# Reshaping a minibinder against a scale insect ferroxidase

The target, a ferroxidase from Coccoidea (possibly just one domain): MNCVLSSRLFSRLFPLQFSHLKLVESKYLSTSQFEEIADETLESIHEYVDDLIEDCNHLEDTDSAFSSGVLTINFGKKYGTYVINRQTPNQQIWLSSPSSGPKRYDYLAKIDAWVYKRNNQSLHELLQTEIPAIVEKEVNFFKCEHSGSEKNS

The starting design, an 87-residue helical minibinder: MTKEEKIMALLAELLDIYDDAMVKKWDAELKEIEANGMDLEALEDMRRRFAQYMLDGVAFYNKVIENNMSEDEARELFKKLMKKHLS

In silico complex, binder last:
């Protein structure tokens, strides 16, 4: 009758090689494993966004920076700033979108993606939906690391 | 549990409370702005404040860890964070 887990966390997704492991095994990620995967995710998004904003002459005061697990993407006063950070205590990536508000993502090893369990939308799906109108060009965030895309090589 | 494990569990709990409060505040403020005709200055101010809420949450976590705070010290700092943004 132990239906209340310690932090009301509903996410329990987990490493990819043990399909017989139950969802409750998600807490076996070490802090260093989590931080590595999260930082790879954020670094790849940072690099891609840097490329995207390089030739966005319609935007004033654009900037992106990634440091100490925090990615900020400033699209100027009109469009606002995304803040995306690893939240180590919860083993989540947290996002503040200037258009859609706060989100939090759990890593799902089976699909190698960061998913917001309340709407089943991934971090990269949110960016794919919101960013094209800001940069006024086609984008493909699914080429970034840990985006849930098929990367069979 | 080790001291480090206890502080991380506390931080997870406090940051969940903080995030839940931010989500509710976002929904309420957006509804108010929509009801008042989508004032662009109000919307821009809300967006800036919510980016800052996220950064301040990160700063709170970092300060607790970097200063080796006790659970009591972390709780007191968290009360200030909540009061700054959600009172």
């Amino acid at each position: 009758m132990n239906c209340v887990l310690s932090s009301r966390l509903f996410s329990r997704l987990f490493p990819l090689q043990f399909s017989h492991l139950k969802l409750v095994e998600s807490k076996y990620l070490s802090t260093s494993q989590f931080e590595e995967i999260a930082d790879e995710t954020l670094e790849s998004i940072h690099e891609y966004v840097d490329d995207l904003i390089e030739d966005c002459n319609h935007l004033e005061d654009t900037d992106s920076a990634f440091s100490s697990g925090v990615l900020t993407i400033n699209f100027g006063k009109k469009y606002g700033t995304y803040v995306i950070n690893r939240q180590t205590p919860n083993q989540q990536i947290w996002l503040s979108s200037p258009s859609s508000g706060p989100k939090r993502y759990d890593y799902l090893a089976k699909i190698d993606a960061w998913v917001y369990k309340r709407n089943n939308q991934s971090l990269h799906e949110l960016l794919q939906t919101e960013i094209p109108a800001i940069v006024e060009k086609e984008v493909n965030f699914f080429k970034c690391e840990h985006s849930g895309s098929e990367k069979n090589s | 549990m080790t001291k480090e494990e206890k502080i991380m569990a506390l931080l997870a709990e406090l940051l969940d409370i903080y995030d839940d409060a931010m989500v509710k505040k976002w929904d309420a403020e957006l509804k108010e702005i929509e009801a008042n005709g989508m004032d662009l200055e109000a919307l821009e101010d809300m967006r800036r404040r919510f980016a800052q809420y996220m950064l301040d949450g990160v700063a709170f976590y970092n300060k607790v860890i970097e200063n080796n705070m006790s659970e009591d010290e972390a709780r007191e700092l968290f009360k200030k964070l909540m009061k700054k943004h959600l009172s």

The binder laid its first two helices across the target's β-sheet. Helix 1 ran from the target's Pro89, past Trp94 and Arg104, to Pro102. Helix 2 covered the target's Val70 and Val83 and reached the loops carrying Lys77 and Pro98.

Every structure and outcome here was computed, not measured. Each round mutated the best binder so far, the working design, and was compared with it.

## Round 1: D27N

Asp27, on helix 1, had no stable contact with the target. With D27N applied, predicted binding was reduced.

Asn27 made no contact either, but the binder shifted and its Asp16 lost a hydrogen bond to the target's Asn90. Why it moved was unclear. The mutation was dropped.

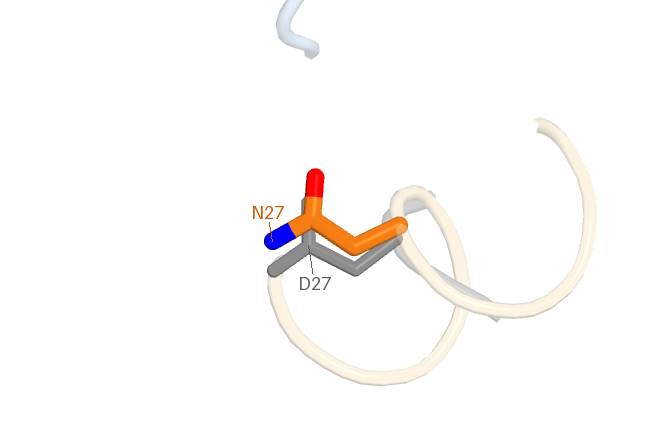
D27N, with the old binder overlaid on the new pose: old side chain gray, new one orange, and no target residues (blue in these close-ups) near enough to draw. These views use one predicted model apiece and draw its polar contacts as dashes; the text counts only contacts that most of the models share.

## Round 2: L86F

Leu86, on helix 3, also lay away from the target. L86F sent predicted binding up and was kept.

Phe86 stayed out of the interface, while the binder's Met22 gained contact with the target's Trp94. The larger ring may have adjusted how the helices packed, an indirect effect at most.

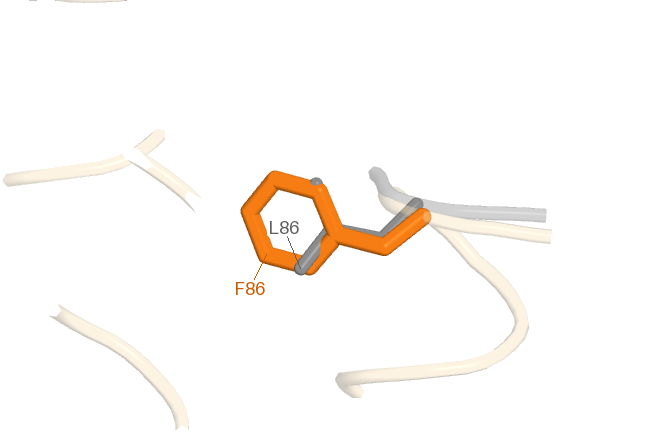
L86F, with no target residue close enough to draw.

## Round 3: M8E, L15Y and V58E

On helix 1, Met8 touched the target's Thr88 and Pro89, and Leu15 its Gln87, Pro89 and Trp94. Val58, on helix 2, covered the target's Val70 and Asn85. The predicted outcome was a large loss of affinity, and the set was discarded.

The binder landed differently, with Glu8 and Tyr15 out of contact and Glu58 against the target's Ser6. Putting charges on a largely nonpolar face probably hurt, though no single mutation could be blamed.

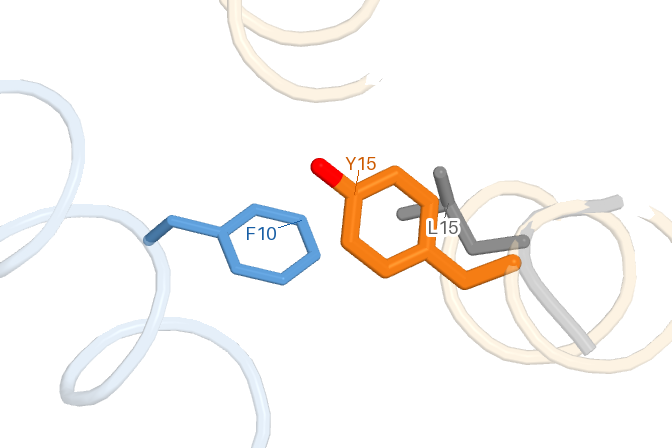
L15Y near the target's Phe10, with the old binder overlaid on the new pose.

## Round 4: D16S and E44Q

Asp16, on helix 1, hydrogen-bonded to the target's Asn90 and formed a salt bridge with its Arg104. Glu44, on helix 2, rested against the target's Lys77. In the prediction, these mutations made the binder less potent, and they were rejected.

Ser16 and Gln44 kept the Asn90 and Lys77 contacts, but the salt bridge vanished, as did the binder's Met22 contact with Trp94. Either loss might have contributed.

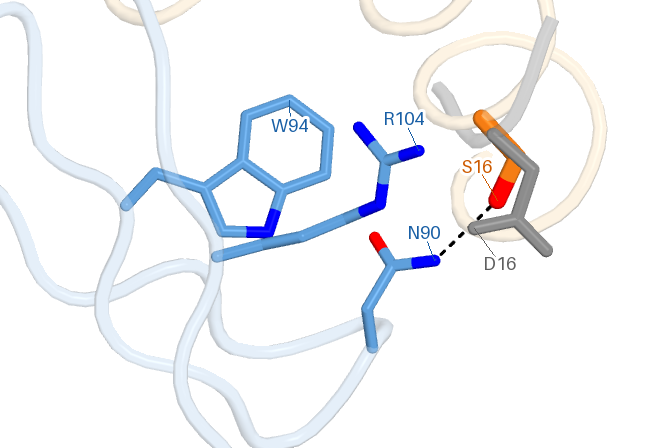
D16S with the target's Asn90, Trp94 and Arg104.

## Round 5: E44Q

Glu44, beside the target's Lys77, was now changed alone. E44Q had essentially no effect on predicted binding and was not kept.

Gln44 hydrogen-bonded to the Lys77 backbone, so the charge seemed dispensable. That pointed to D16S as the likelier cause of the previous loss.

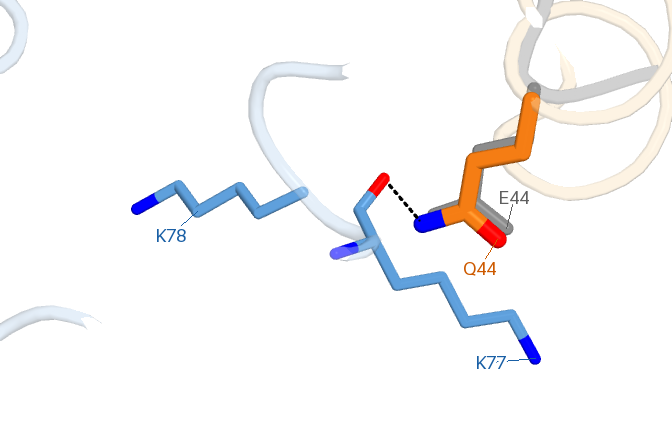
E44Q with the target's Lys77 and Lys78.

## Round 6: A12V and R47T

Ala12, on helix 1, sat against the target's Pro89, its backbone hydrogen-bonded to Asn90. Arg47, on helix 2, leaned on the target's Pro98 and hydrogen-bonded to the backbones of Lys78 and Pro98. With both mutations applied, predicted binding was sharply reduced, so neither stayed.

The binder shifted, Val12 lost contact and Thr47 only grazed the target's Val70. Both new residues branch at the β-carbon, which suits helices poorly, and valine may have crowded Pro89.

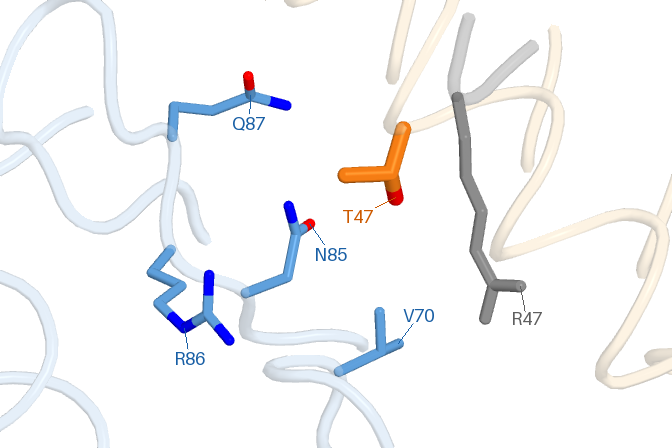
R47T near the target's Val70, Asn85, Arg86 and Gln87, with the old binder overlaid on the new pose.

## Round 7: A51I

Ala51, on helix 2, brushed the target's Thr81, Val83 and Ser96. A51I sent predicted binding far down and was dropped.

Ile51 packed against Thr81 and Val83, but the binder's Leu55 and Val58 lost the target's Val83 and Val70. Isoleucine's branch near the backbone may have propped the helix off the sheet.

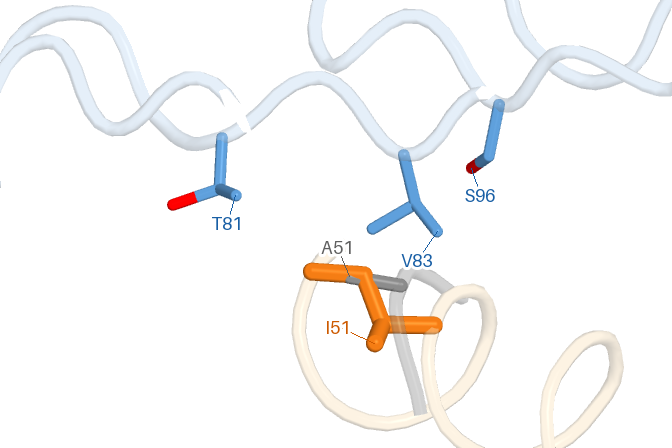
A51I with the target's Thr81, Val83 and Ser96.

## Round 8: F50L and L55Y

On helix 2, Phe50 skimmed the target's Ser96 and Leu55 covered its Val83. The prediction was a steep loss of affinity, and the pair was discarded.

Leu50 reached the target's Ser96 and Gly101, while Tyr55 found no stable partner. Losing the nonpolar contact with Val83 was a plausible cause, although the two mutations were never separated.

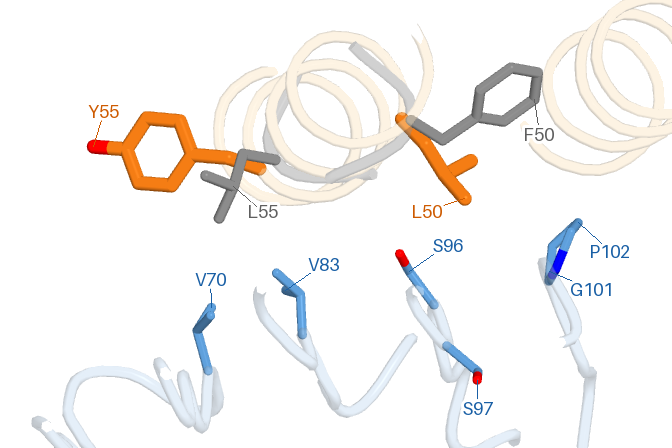
F50L and L55Y with the target's Val70, Val83, Ser96, Ser97, Gly101 and Pro102.

## Round 9: L15K and D19A

Leu15 lay against the target's Gln87, Pro89 and Trp94. One turn along helix 1, Asp19 touched Trp94 and formed a salt bridge with Arg104. The mutations made the binder more potent in the prediction, and both were kept.

Lys15 preserved leucine's contacts and added a hydrogen bond to Gln87, while Ala19 touched Trp94 and Arg104. The binder's Met54 also reached the target's Asn85. Removing a carboxylate from beside the tryptophan may have outweighed the lost salt bridge.

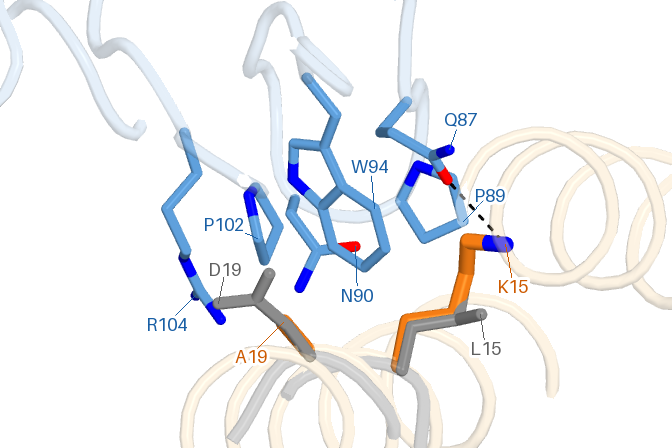
L15K and D19A with the target's Gln87, Pro89, Asn90, Trp94, Pro102 and Arg104.

## Round 10: K15F, A19F and E44Q

Lys15 and Ala19 flanked the target's Trp94, with Lys15 hydrogen-bonded to Gln87, and Glu44 still touched the target's Lys77. Together, the mutations improved predicted binding, and all three entered the working design.

Phe15 gave up the hydrogen bond but kept the packing, and Gln44 stayed on Lys77. Phe19 spread across the target's Trp94, Pro102, Lys103, Arg104 and Tyr116. Rings suit such flat aromatic and arginine surfaces, so the two phenylalanines probably helped, though neither was tested alone.

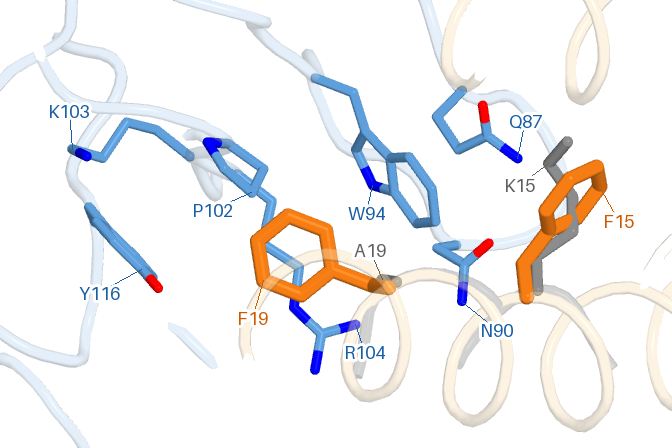
K15F and A19F with the target's Gln87, Asn90, Trp94, Pro102, Lys103, Arg104 and Tyr116.

## Round 11: F15W, D27G and R47L

Phe15 covered the target's Gln87, Pro89 and Trp94, Asp27 had no partner, and Arg47 held the backbones of the target's Lys78 and Pro98. With these mutations applied, predicted binding was greatly reduced, and they were rejected.

Trp15 added contact with the target's Asn90, Gly27 touched nothing, and Leu47 retained only the Pro98 packing. The binder's Val23 and Trp26 lost the target's Pro102 and Ser99. Glycine may have loosened helix 1, or tryptophan may have been too bulky.

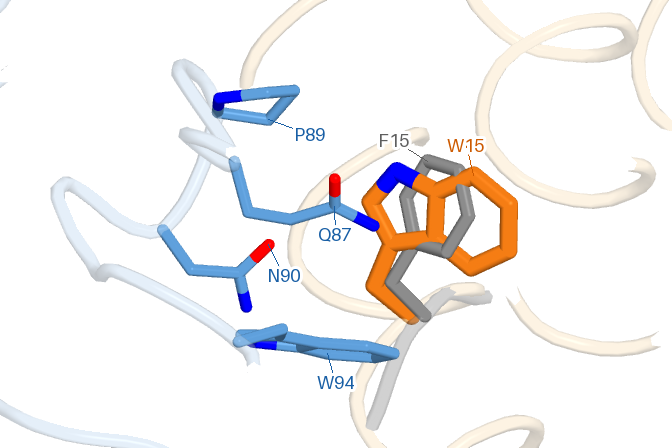
F15W with the target's Gln87, Pro89, Asn90 and Trp94.

## Round 12: A51L

Ala51 still made only light contact with the target's Thr81, Val83 and Ser96. A51L left predicted binding flat and was not kept.

Leu51 met Thr81 and Val83 without displacing its neighbors. Isoleucine's trouble was therefore probably shape rather than size, although the working design had changed in between.

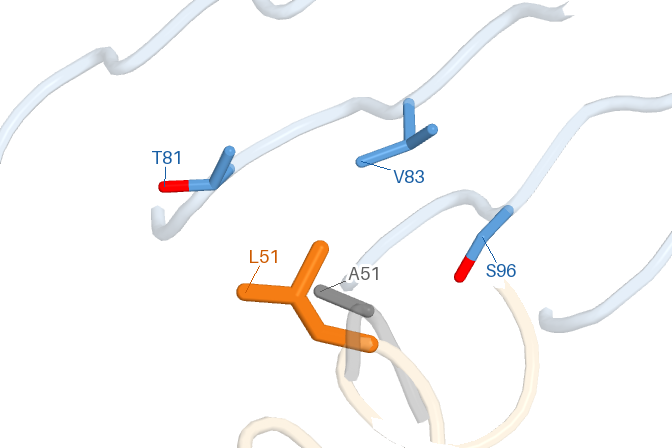
A51L with the target's Thr81, Val83 and Ser96.

## Round 13: F15L, F19Y and F50H

Phe15 and Phe19 bracketed the target's Trp94, while Phe50 skimmed its Ser96. The predicted outcome was no real change in affinity, so the working design stood.

Leu15 matched phenylalanine's contacts. Tyr19 hydrogen-bonded to the target's Tyr116 and the backbones of Pro102 and Arg104, and the His50 backbone bonded to Ser96. These bonds may merely have replaced bonds to water.

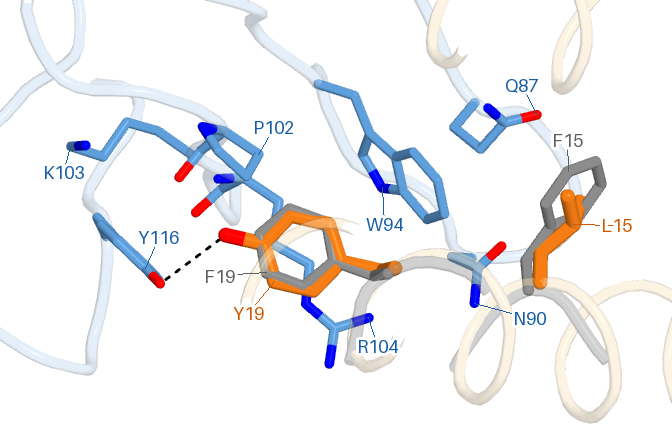
F15L and F19Y with the target's Gln87, Asn90, Trp94, Pro102, Lys103, Arg104 and Tyr116.

## Round 14: R47S

Arg47 bridged the backbones of the target's Lys78 and Pro98. R47S left the binder about equally potent in the prediction and was not adopted.

Ser47 touched Pro98 but made neither hydrogen bond. Losing those bonds was thus unlikely, by itself, to explain rounds 6 and 11.

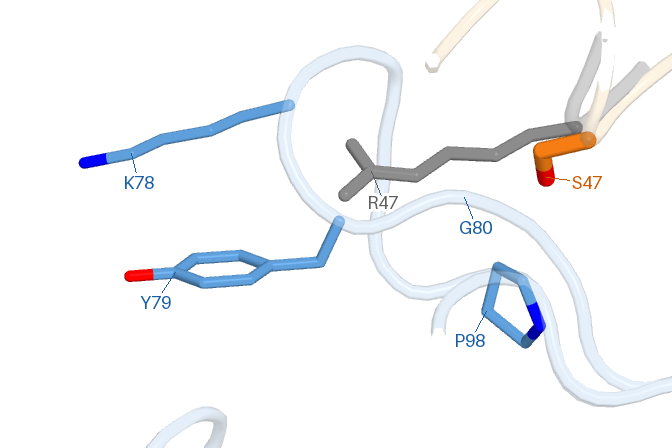
R47S with the target's Lys78, Tyr79, Gly80 and Pro98.

## Round 15: W26Y and D27Y

Trp26, on helix 1, lay along the target's Ser99 through Pro102, while Asp27 had no partner. The pair had little effect on predicted binding and was left out.

Tyr26 lost Ser99 but hydrogen-bonded to the target's Gly101 backbone, and Tyr27 grazed its Ser100 and Arg118. A smaller ring apparently covered this stretch adequately.

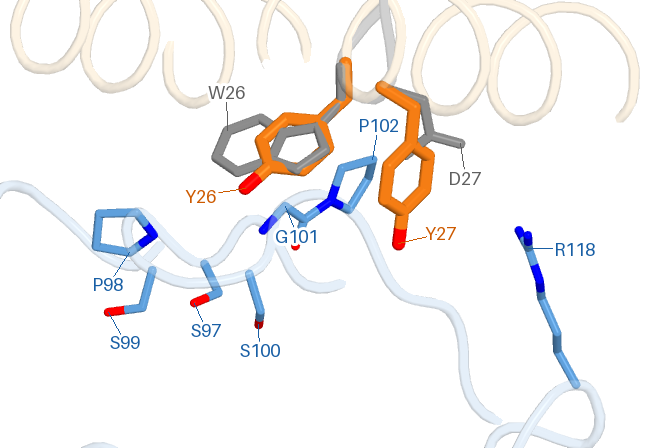
W26Y and D27Y with the target's Ser97 through Pro102 and Arg118.

## Round 16: M8L and F19L

Met8 touched the target's Thr88 and Pro89, and Phe19 spanned the patch from Trp94 to Tyr116. With both mutations applied, predicted binding was maintained, and the working design stood.

Leu8 kept only Pro89, and Leu19 only Trp94 and Arg104. Nonpolar cover of those residues may have mattered more than phenylalanine's wider reach.

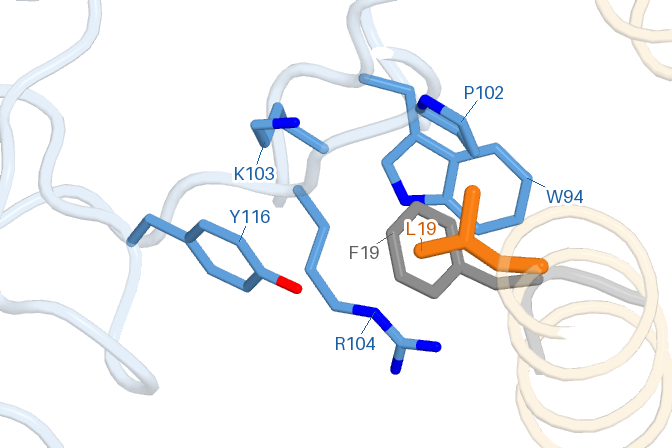
F19L with the target's Trp94, Pro102, Lys103, Arg104 and Tyr116.

## Round 17: D16R

Asp16 still bonded to the target's Asn90 and Arg104. D16R left predicted binding level and was not kept.

Arg16 made only glancing contact with either. The salt bridge was evidently dispensable here, perhaps because the binder's Phe19 now covered Arg104, so its loss was an uncertain explanation for round 4.

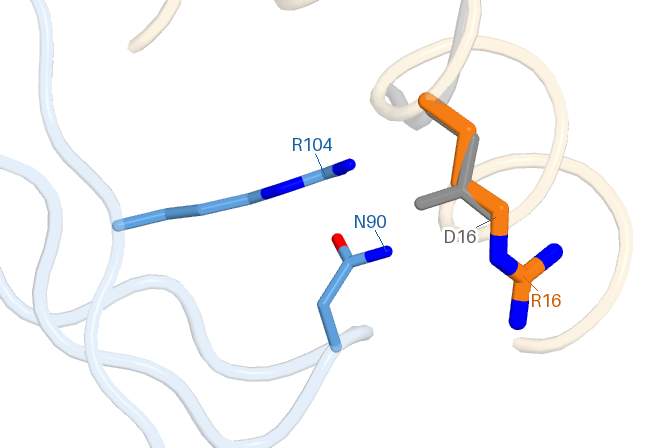
D16R with the target's Asn90 and Arg104.

## Round 18: Y61K

Tyr61, on helix 2, rested on the target's Pro89. The prediction for Y61K was roughly unchanged affinity, and tyrosine stayed.

Lys61 kept that contact and hydrogen-bonded to the target's Arg86 backbone. Its long carbon chain probably stood in for the ring.

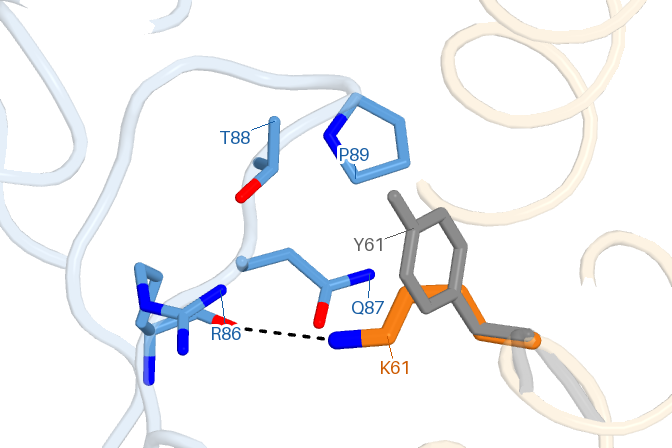
Y61K with the target's Arg86, Gln87, Thr88 and Pro89.

## Round 19: M8F and A51N

Met8 touched the target's Thr88 and Pro89, and Ala51 brushed its Thr81, Val83 and Ser96. The mutations left predicted potency about equal and were not adopted.

Phe8 kept only Thr88. Asn51 touched Val83 and hydrogen-bonded to Ser96 and the Thr81 backbone, perhaps offsetting the binder's lost Leu55 contact with Val83.

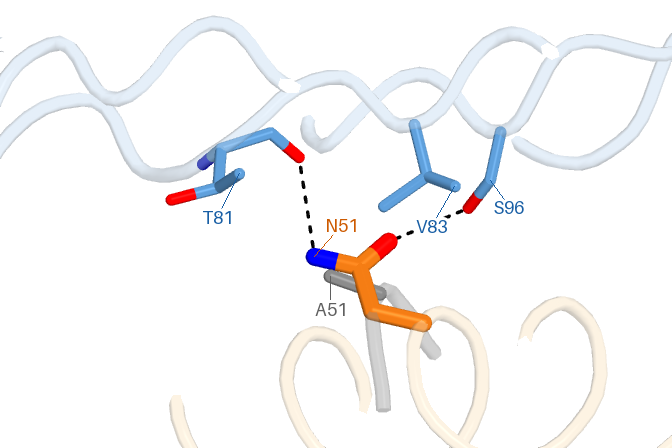
A51N with the target's Thr81, Val83 and Ser96.

## What this target wants from a binder

The best design came from round 10 and differed from the start by L15F, D19F, E44Q and L86F. It was predicted to bind far better, through a confidently modelled interface.

Its sequence: MTKEEKIMALLAELFDIYFDAMVKKWDAELKEIEANGMDLEALQDMRRRFAQYMLDGVAFYNKVIENNMSEDEARELFKKLMKKHFS

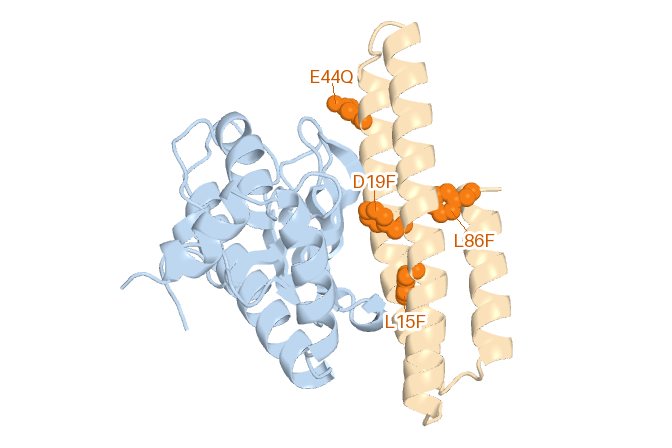
The final complex, with the target pale blue, the binder pale orange and the side chains that differ from the start as orange spheres.

The predictions favored nonpolar cover around the target's Trp94. Binder position 15 worked with phenylalanine, leucine or a long-chained lysine, and position 19 with phenylalanine, tyrosine or leucine. Met8, Leu11, Ala12 and Tyr61 surrounded the target's Pro89, while Met22, Val23 and an aromatic residue at 26 covered its Pro102. On helix 2, the nonpolar Met54, Leu55 and Val58 lay over the sheet around the target's Val83 and Val70. Phenylalanine at 86 helped from outside the interface.

Charged contacts seemed less important, since binder positions 16, 44 and 47 each gave up their original charge in at least one variant without predicted cost. Extra hydrogen bonds did not reliably help.

The predictions argued against isoleucine at 51 and asparagine at 27, and probably serine at 16. They also disfavored combinations that put glutamate at 8 and 58, β-branched residues at 12 and 47, tyrosine at 55, or tryptophan at 15 with glycine at 27, though those mutations were never tested singly.